Nanobody design against a bacterial KaiB domain-containing protein

How does a binder cover a greasy patch that has charges all around it? That was the problem posed by this site on a bacterial KaiB domain-containing protein. Leucine, isoleucine and methionine side chains lay among arginines and glutamates, on a surface built from helices and an exposed strand. Burying the nonpolar groups without stranding the charged ones takes both shape and chemistry.

The target sequence: MNEPSSTTGFEAALRDRAQQAYVLRLYVVGLTPASQRAIMRLREICEQHLAGRYQLEVIDIHLQPELAAEADIIATPTLLRLLPEPVVRIVGDLADNHRVLVGLDLRPDE

The starting nanobody: QVQLVESGGGVVQPGRSLRLSCAASGSIFGPLLMGWYRQAPGKQRELVASINIDDGSTNYADSVKGRFTISRDNSKNTMYLQMNSLKPEDTAVYYCYAFALRKGSPGGLLLGDYWGQGTQVTVSS

This is the structural model for those sequences.
């Protein structure tokens, strides 16, 4: 069922939400097949729920170990949501679509 | 700068075959998925076939299953689309596509799309 709305206040709220940027970082160890699957899964989630309003950066700890230390990354894969605040960390298996959606404060029914 | 270059298009009769090739003029950093899209006149661009880099699995549009085969030569960074039993409705511009990680300005890796310029395939009597 479509959820159309024509109220001015409701439309303004939708535009504000649609302009809210998500800034995400995914920390991995090498671009292994497992890392590639995690990146593709995360892209699918972001395109489904955040199309046009997210930036996803991938940090390969082997290439840039100082960035992992600065962010206190102790396990991989780790997904950080830097924006919107508060910062959220999702550690471990990102193949669980539900864990990622909950951690990003996203719901399929929105 | 990476450019994808297609070749192998042309005009053929129904029932014949063509093989498209896609070569990268540079190295694609961190490829995740490669594939072929097509766009017929007045239509939106649609996925034809894709191959996942992590496990080599493939995906095909229903309209081409059993007739088209995507493959990749890892040693030459070249992708192919074998098109058998061509039909007039396969007439379109075919685009090579790659989805990959690329270096971003502040040093992390970003998602990037690469598109070729397209090659015309025309199937008519």
């Amino acid at each position: 069922m479509n959820e159309p709305s024509s109220t001015t206040g409701f439309e303004a709220a939708l535009r504000d939400r649609a302009q809210q940027a998500y800034v995400l970082r995914l920390y991995v160890v090498g671009l292994t097949p497992a890392s590639q699957r995690a990146i593709m899964r995360l892209r699918e989630i972001c395109e489904q729920h955040l199309a046009g309003r997210y930036q996803l950066e991938v940090i390969d700890i082997h290439l840039q170990p100082e960035l992992a230390a600065e962010a206190d990354i102790i396990a991989t894969p780790t997904l950080l949501r830097l924006l919107p605040e508060p910062v959220v960390r999702i550690v471990g298996d990102l193949a669980d679509n539900h864990r990622v959606l909950v951690g990003l404060d996203l719901r399929p029914d929105e | 700068q990476v450019q994808l270059v297609e070749s192998g298009g042309g005009v053929v009769q129904p029932g014949r075959s063509l093989r498209l090739s896609c070569a990268a003029s540079g190295s694609i950093f961190g490829p995740l998925l490669m594939g072929w899209y097509r766009q017929a006149p007045g239509k939106q661009r649609e996925l034809v076939a894709s191959i996942n880099i992590d496990d080599g699995s493939t995906n095909y549009a229903d309209s081409v299953k059993g007739r088209f085969t995507i493959s990749r030569d890892n040693s030459k960074n070249t992708m192919y689309l074998q098109m058998n039993s061509l039909k007039p409705e396969d007439t379109a511009v075919y685009y090579c596509y790659a989805f990959a990680l690329r270096k971003g300005s502040p040093g992390g890796l970003l998602l990037g799309d690469y598109w070729g310029q397209g090659t015309q395939v025309t199937v008519s009597s």

All structures and outcomes described here were computed, and none was measured. Residues are numbered sequentially along each chain, without an antibody numbering scheme.

At the start, the binder's CDR1 lay against the target helix carrying Gln36 and Met40, CDR2 reached target Arg37, and CDR3 ran along the target strand from Leu56 to Val58. Each variant carried swaps in the binder and was compared with the running best, initially this starting design.

(1) P31S+D113W changed Pro31 in CDR1, which grazed target Gln36, and Asp113 in CDR3, which grazed target Arg43. Predicted binding was far weaker, and the model could not place the binder with confidence. Losing proline's rigidity may have loosened CDR1, or a bulky tryptophan may have fitted poorly where an acid had faced the arginine. The pair did not separate these possibilities.

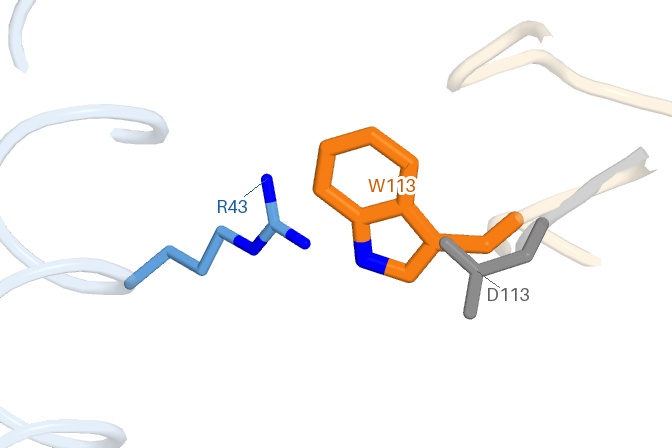
D113W near target Arg43, with the variant overlaid on the earlier design's pose; in the close-ups, old side chains are gray, new ones orange and target residues blue. Throughout, dashed lines are the polar contacts of just the one model drawn; the text follows the consensus of the predictions, so the two can differ.

(2) G108I added a side chain to CDR3 at Gly108, whose backbone had hydrogen-bonded to target Glu57. This swap was predicted to stabilize the complex greatly, and it became the running best. Ile108 packed against Glu57 in place of that hydrogen bond. Even a glutamate has a nonpolar stem, and isoleucine probably covered surface that glycine had left bare, while also limiting the loop's flexibility.

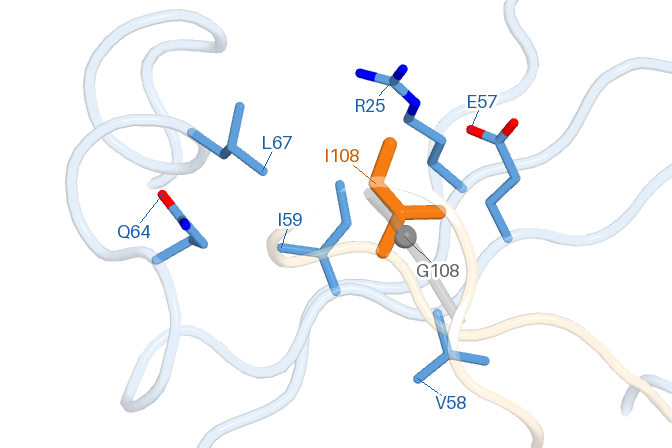
G108I with target Arg25, Glu57, Val58, Ile59, Gln64 and Leu67.

(3) N52V replaced a CDR2 asparagine that only brushed target Met40. The variant came out behind in the prediction. Val52 found no lasting contact, and nearby binder Asp54 lost its packing against target Gln36. The asparagine may therefore have helped position the loop, despite contributing little directly.

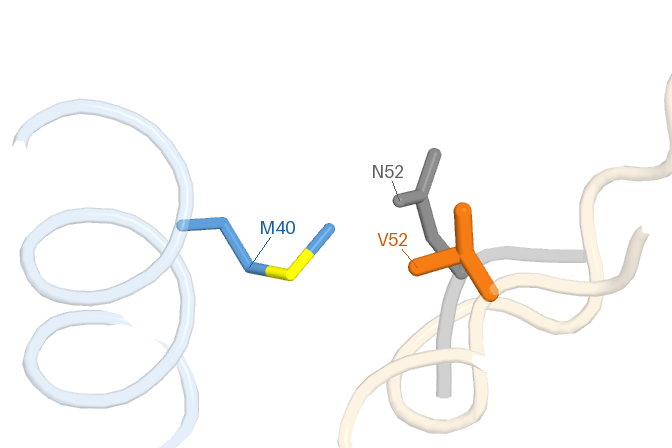
N52V beside target Met40.

(4) L101I+L110M altered two CDR3 leucines. Leu101 had packed against target Leu31, Ile39 and Val58, while Leu110 lightly touched target Leu56 and Glu57. By the model, this variant was much less likely to bind, and no reliable pose emerged. Both swaps preserved hydrophobicity, so shape was the likelier issue. Isoleucine branches closer to the backbone than leucine, though the methionine could also have been responsible.

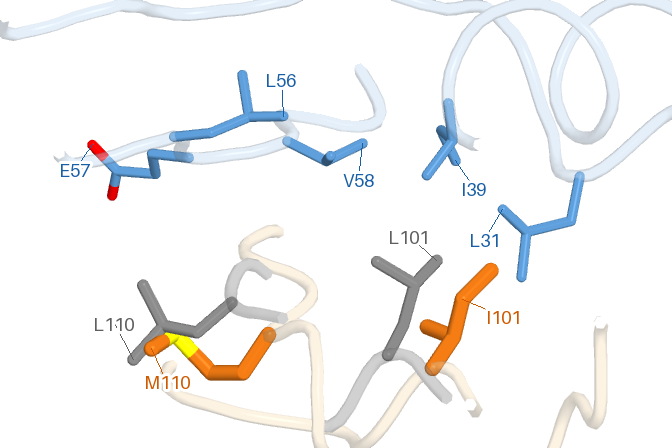
L101I+L110M with target Leu31, Ile39, Leu56, Glu57 and Val58.

(5) P106R exchanged a CDR3 proline that skimmed target Gln64 and Leu67. It was predicted to be beneficial and joined G108I in the running best. Arg106 made only glancing contact with Gln64, so direct contacts did not explain the gain. A positive charge may have suited the target's acidic neighborhood around Glu66 and Glu70.

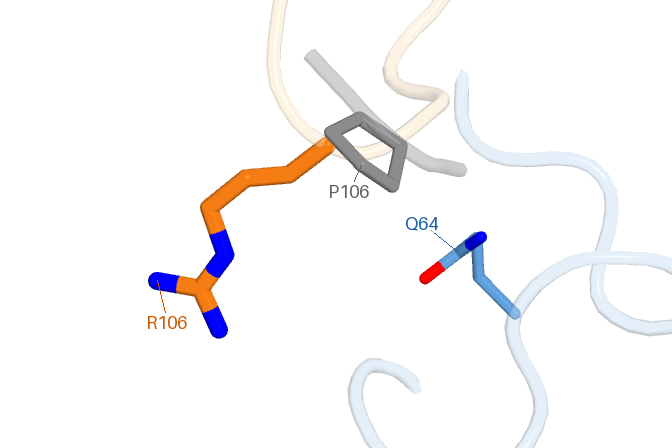
P106R beside target Gln64.

(6) L109V+L110D changed the stretch of CDR3 along the target strand. Leu109 had packed on target Leu31 and Val58, with a backbone-to-backbone hydrogen bond to Val58, and Leu110 had rested on target Glu57. The pair was predicted to destabilize the complex severely, leaving no trustworthy pose. Valine may have been too short for the hydrophobic patch, and aspartate may have been repelled by Glu57.

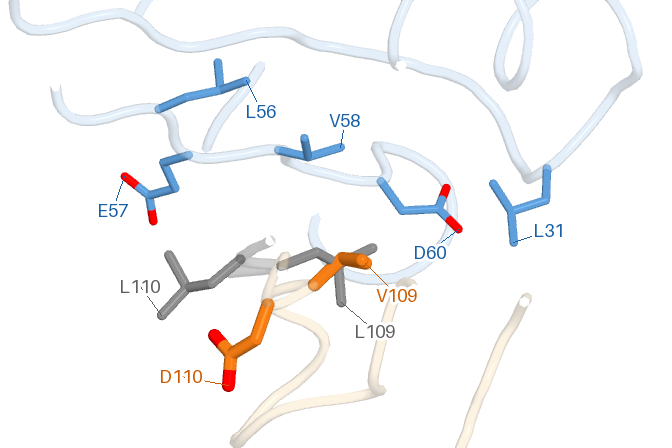
L109V+L110D with target Leu31, Leu56, Glu57, Val58 and Asp60.

(7) D54E+L111A lengthened an acid in CDR2 and shortened a side chain in CDR3. Asp54 had packed against target Pro33, Gln36 and Arg37 and formed a salt bridge with that arginine; Leu111 had packed on target Leu56. Predicted binding was stronger, and both swaps entered the running best. Glu54 kept the salt bridge, while Ala111 still touched Leu56 and added a backbone-to-backbone hydrogen bond with it. Perhaps the smaller side chain let the backbones approach, although neither swap could be credited alone. Elsewhere, binder Leu32 gained target Ile39, binder Leu101 lost target Val58, and binder Asp113 came close to the like charge of target Glu47.

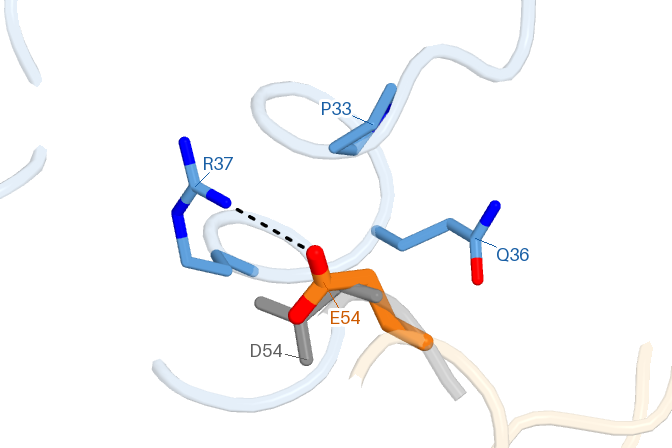
D54E with target Pro33, Gln36 and Arg37.

(8) G107P put a ring into CDR3 at a glycine that just reached target Gln64. The prediction placed this variant far behind. Pro107 packed on Gln64, but its neighbors lost contacts they had by now acquired: binder Arg106 its salt bridge to target Glu70, and binder Ile108 its packing on target Leu67. Proline's restricted backbone probably reshaped the turn, costing more than the new contact supplied.

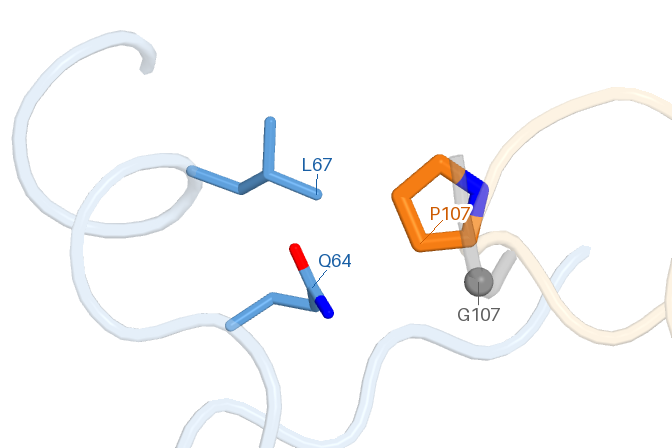
G107P with target Gln64 and Leu67.

(9) L101D introduced an acid at the CDR3 leucine that packed on target Leu31. The swap was predicted to be strongly deleterious, and the model settled on no dependable pose. A carboxylate gives up favorable hydration when buried, and this nonpolar patch presumably offered nothing in return.

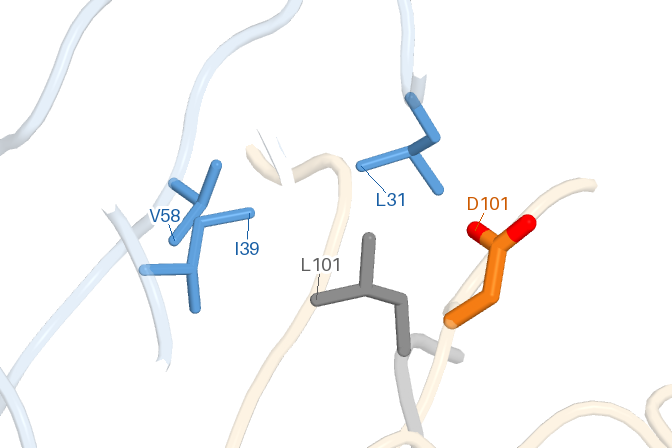
L101D with target Leu31, Ile39 and Val58.

(10) F29T+A100L replaced Phe29 in CDR1, which lay against target Leu31, and Ala100 in CDR3, which had no persistent target contact. Together they were predicted to be about neutral, and the running best stood. Thr29 only grazed Leu31, Leu100 stayed out of contact, and binder Asp113 gained a salt bridge with target Arg43. Either the aromatic contact mattered little or other changes offset its loss.

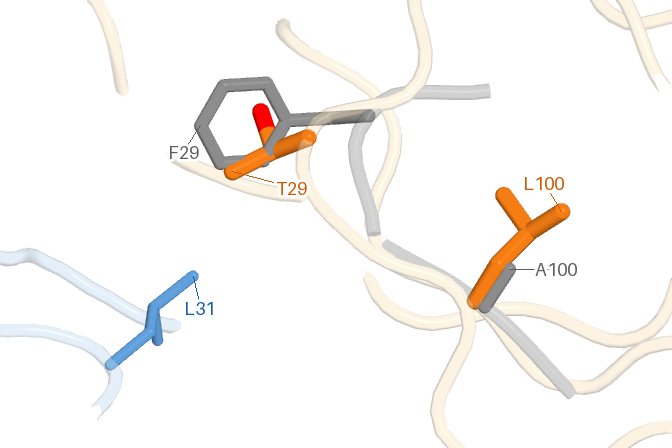
F29T+A100L near target Leu31.

(11) L101W placed a large aromatic side chain where the CDR3 leucine met target Leu31. Predicted binding became much weaker, again without a convincing pose. Tryptophan was probably too bulky for the space. Taken with the aspartate result and, less directly, the isoleucine pair, this suggested that the position needed leucine's size and shape as well as its hydrophobicity.

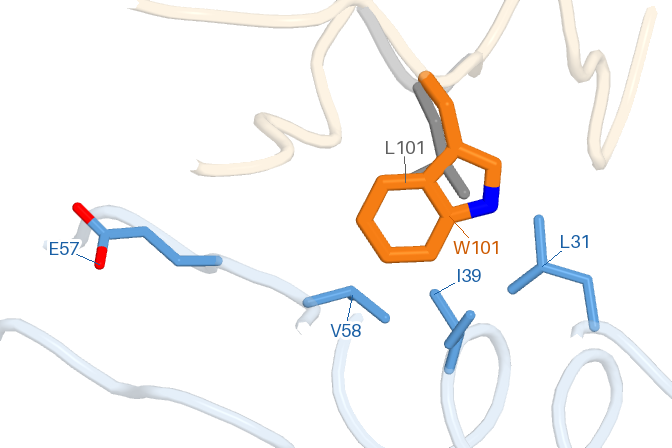
L101W overlaid on the earlier design's pose, with target Leu31, Ile39, Glu57 and Val58.

(12) L32I shifted the branch point of a CDR1 leucine that packed across target Gln36, Ile39 and Met40. The model rated the variant less likely to bind. Ile32 kept Ile39 and Met40 but lost Gln36, which suggested that leucine's forked tip fitted the helix better. A salt bridge gained between binder Asp113 and target Arg43 evidently did not compensate.

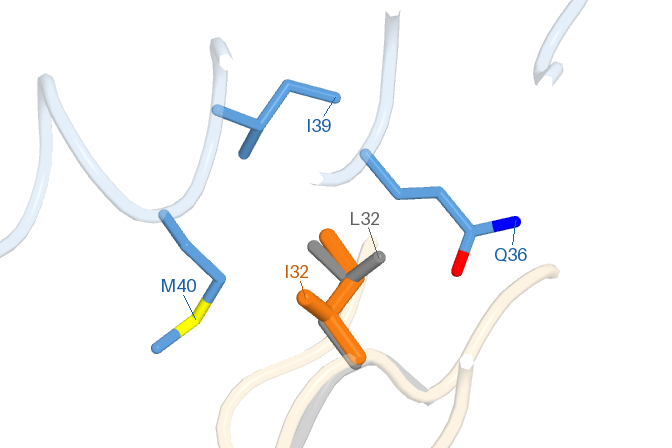
L32I against target Gln36, Ile39 and Met40.

(13) L32D+N52S put an acid at that same leucine, on target Gln36, Ile39 and Met40, and shortened the CDR2 asparagine that brushed Met40. These swaps were predicted to destabilize the complex substantially. Asp32 still touched Gln36 and Met40 but no longer Ile39, and Ser52 had no stable contact. A charge against the nonpolar helix face was a plausible cause, though the serine may have contributed.

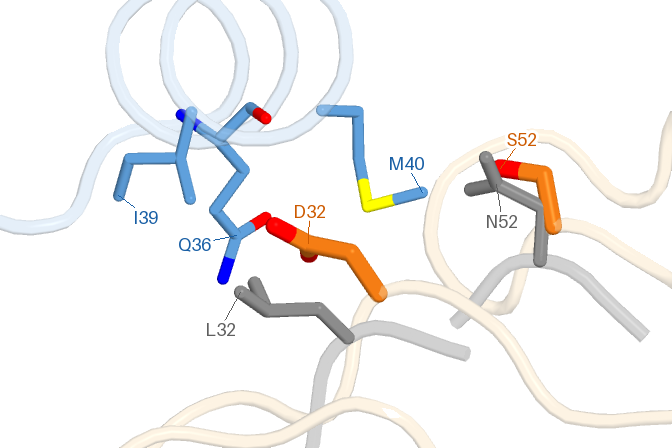
L32D+N52S with target Gln36, Ile39 and Met40.

(14) F99E+A111I changed two CDR3 residues. Phe99 had covered target Ile39, Met40 and Arg43, and Ala111 had both packed and backbone-bonded with target Leu56. The variant fell far behind in the prediction. Glu99 formed a salt bridge with Arg43 but left Ile39 and Met40, while Ile111 touched Ile39, Arg43 and Leu56 without the backbone bond. Binder Leu32 also lost Ile39, and binder Tyr97 lost a hydrogen bond to Arg43. The new ion pair, even with binder Asp113 no longer near target Glu47, apparently could not repay these losses.

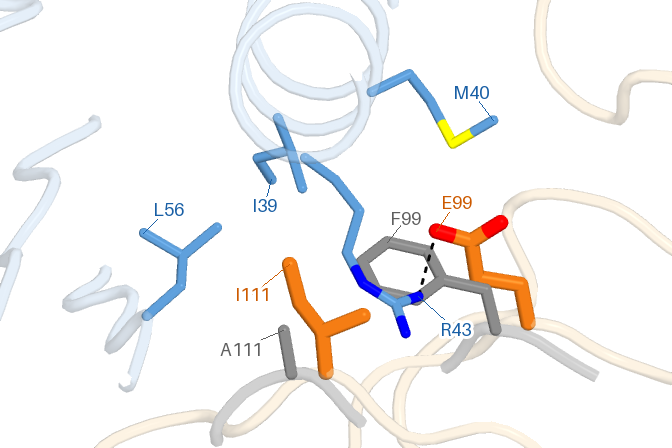
F99E+A111I with target Ile39, Met40, Arg43 and Leu56.

(15) L32R+F99E put charges at both Leu32 and Phe99, which between them had covered target Gln36, Ile39, Met40 and Arg43. The combination was predicted to be highly deleterious. Arg32 retained only Met40, and Glu99 merely skimmed Met40 and Arg43. Binder Leu33, Glu54 and Tyr97 lost their contacts with target Met40, Gln36 and Arg43, respectively, although binder Asp113 paired with Arg43. Removing the hydrophobic center probably loosened the whole helix contact.

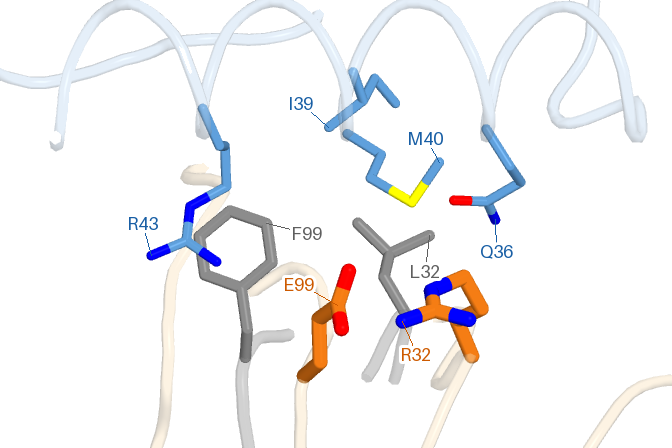
L32R+F99E with target Gln36, Ile39, Met40 and Arg43.

(16) L32V shortened the CDR1 leucine spanning target Gln36, Ile39 and Met40. Predicted binding was weaker. Like isoleucine, valine held Ile39 and Met40 but missed Gln36, and this time binder Phe99 also lost Met40. Both residues branch next to the backbone, a shape that seemed less suited to this spot than leucine's.

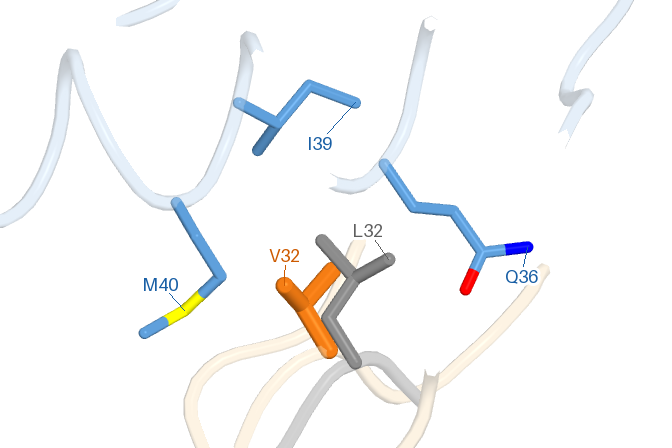
L32V against target Gln36, Ile39 and Met40.

(17) I53V trimmed a CDR2 isoleucine with no sustained target contact. The prediction was essentially unchanged, and the swap was not kept. Val53 likewise stayed clear of the target, so the missing methyl group probably had little to do with the interface.

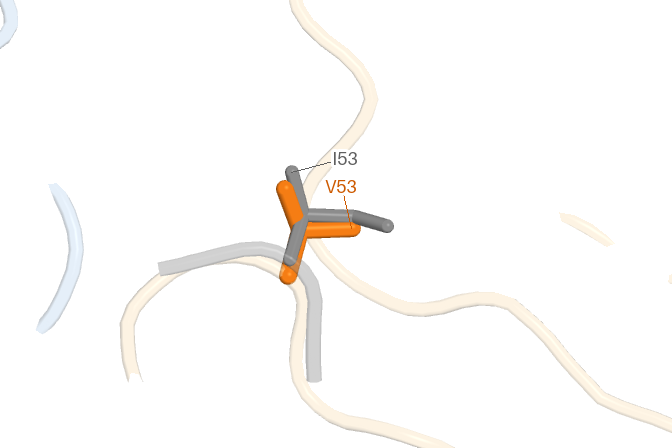
I53V, with no target residue near enough to be drawn.

(18) E54D+R106Q shortened Glu54 in CDR2 and removed the charge of Arg106 in CDR3. Glu54 had packed on target Pro33 and Gln36 and paired with target Arg37; Arg106 had packed on target Leu67 and paired with target Glu70. This variant came out behind in the prediction. Asp54 kept only Gln36, and Gln106 just brushed target Gln64 and Leu67. Losing both salt bridges probably outweighed the gains, binder Leu101 on target Val58 and binder Asp113 with target Arg43. Because aspartate had reached Arg37 in earlier designs, length alone did not explain that loss.

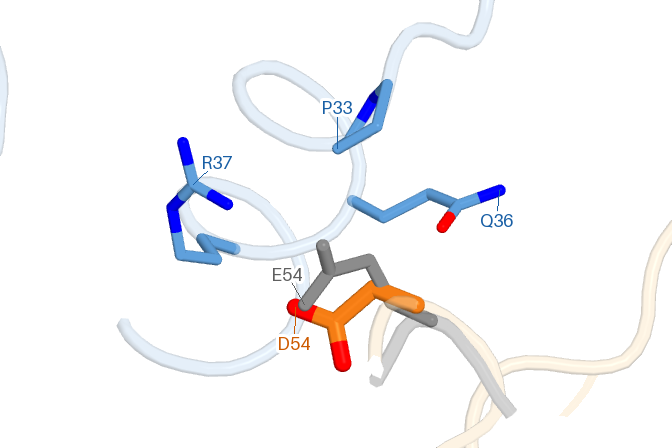
E54D with target Pro33, Gln36 and Arg37.

The overall best was variant 7, carrying D54E+P106R+G108I+L111A. Its interface was modelled with confidence, and its predicted binding was far stronger than that of the starting design.

Its sequence: QVQLVESGGGVVQPGRSLRLSCAASGSIFGPLLMGWYRQAPGKQRELVASINIEDGSTNYADSVKGRFTISRDNSKNTMYLQMNSLKPEDTAVYYCYAFALRKGSRGILLAGDYWGQGTQVTVSS

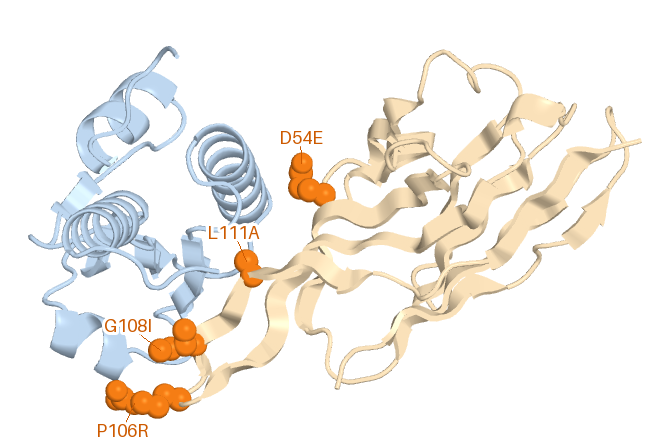
The whole final complex, with the target pale blue, the binder pale orange and side chains that differ from the start shown as orange spheres.

So what did this target want? The predictions favored a closely fitted hydrophobic center: binder Leu32, Leu33 and Phe99 over the target helix around Ile39 and Met40, and binder Leu101 against target Leu31. Along the strand, they favored binder Ile108, which finally packed on target Glu57, Ile59 and Leu67, followed by Leu109 and Leu110. Backbone hydrogen bonds ran from binder Leu109 to target Val58 and from the small binder Ala111 to target Leu56. At the rim, they favored complementary polar groups, with binder Glu54 facing target Arg37, binder Arg106 facing target Glu70, and binder Tyr97 bonded to target Arg43. Support for positions changed only in pairs was less direct, and Leu33 and Tyr97 were never swapped.

The predictions disfavored variants with charges at binder positions 32, 99 or 101, an acid at 110, branching next to the backbone at 32, tryptophan at 101, proline at 107, or replacement of Asn52. Above all, they favored keeping the nonpolar center covered and the backbones paired, with salt bridges added around the edge.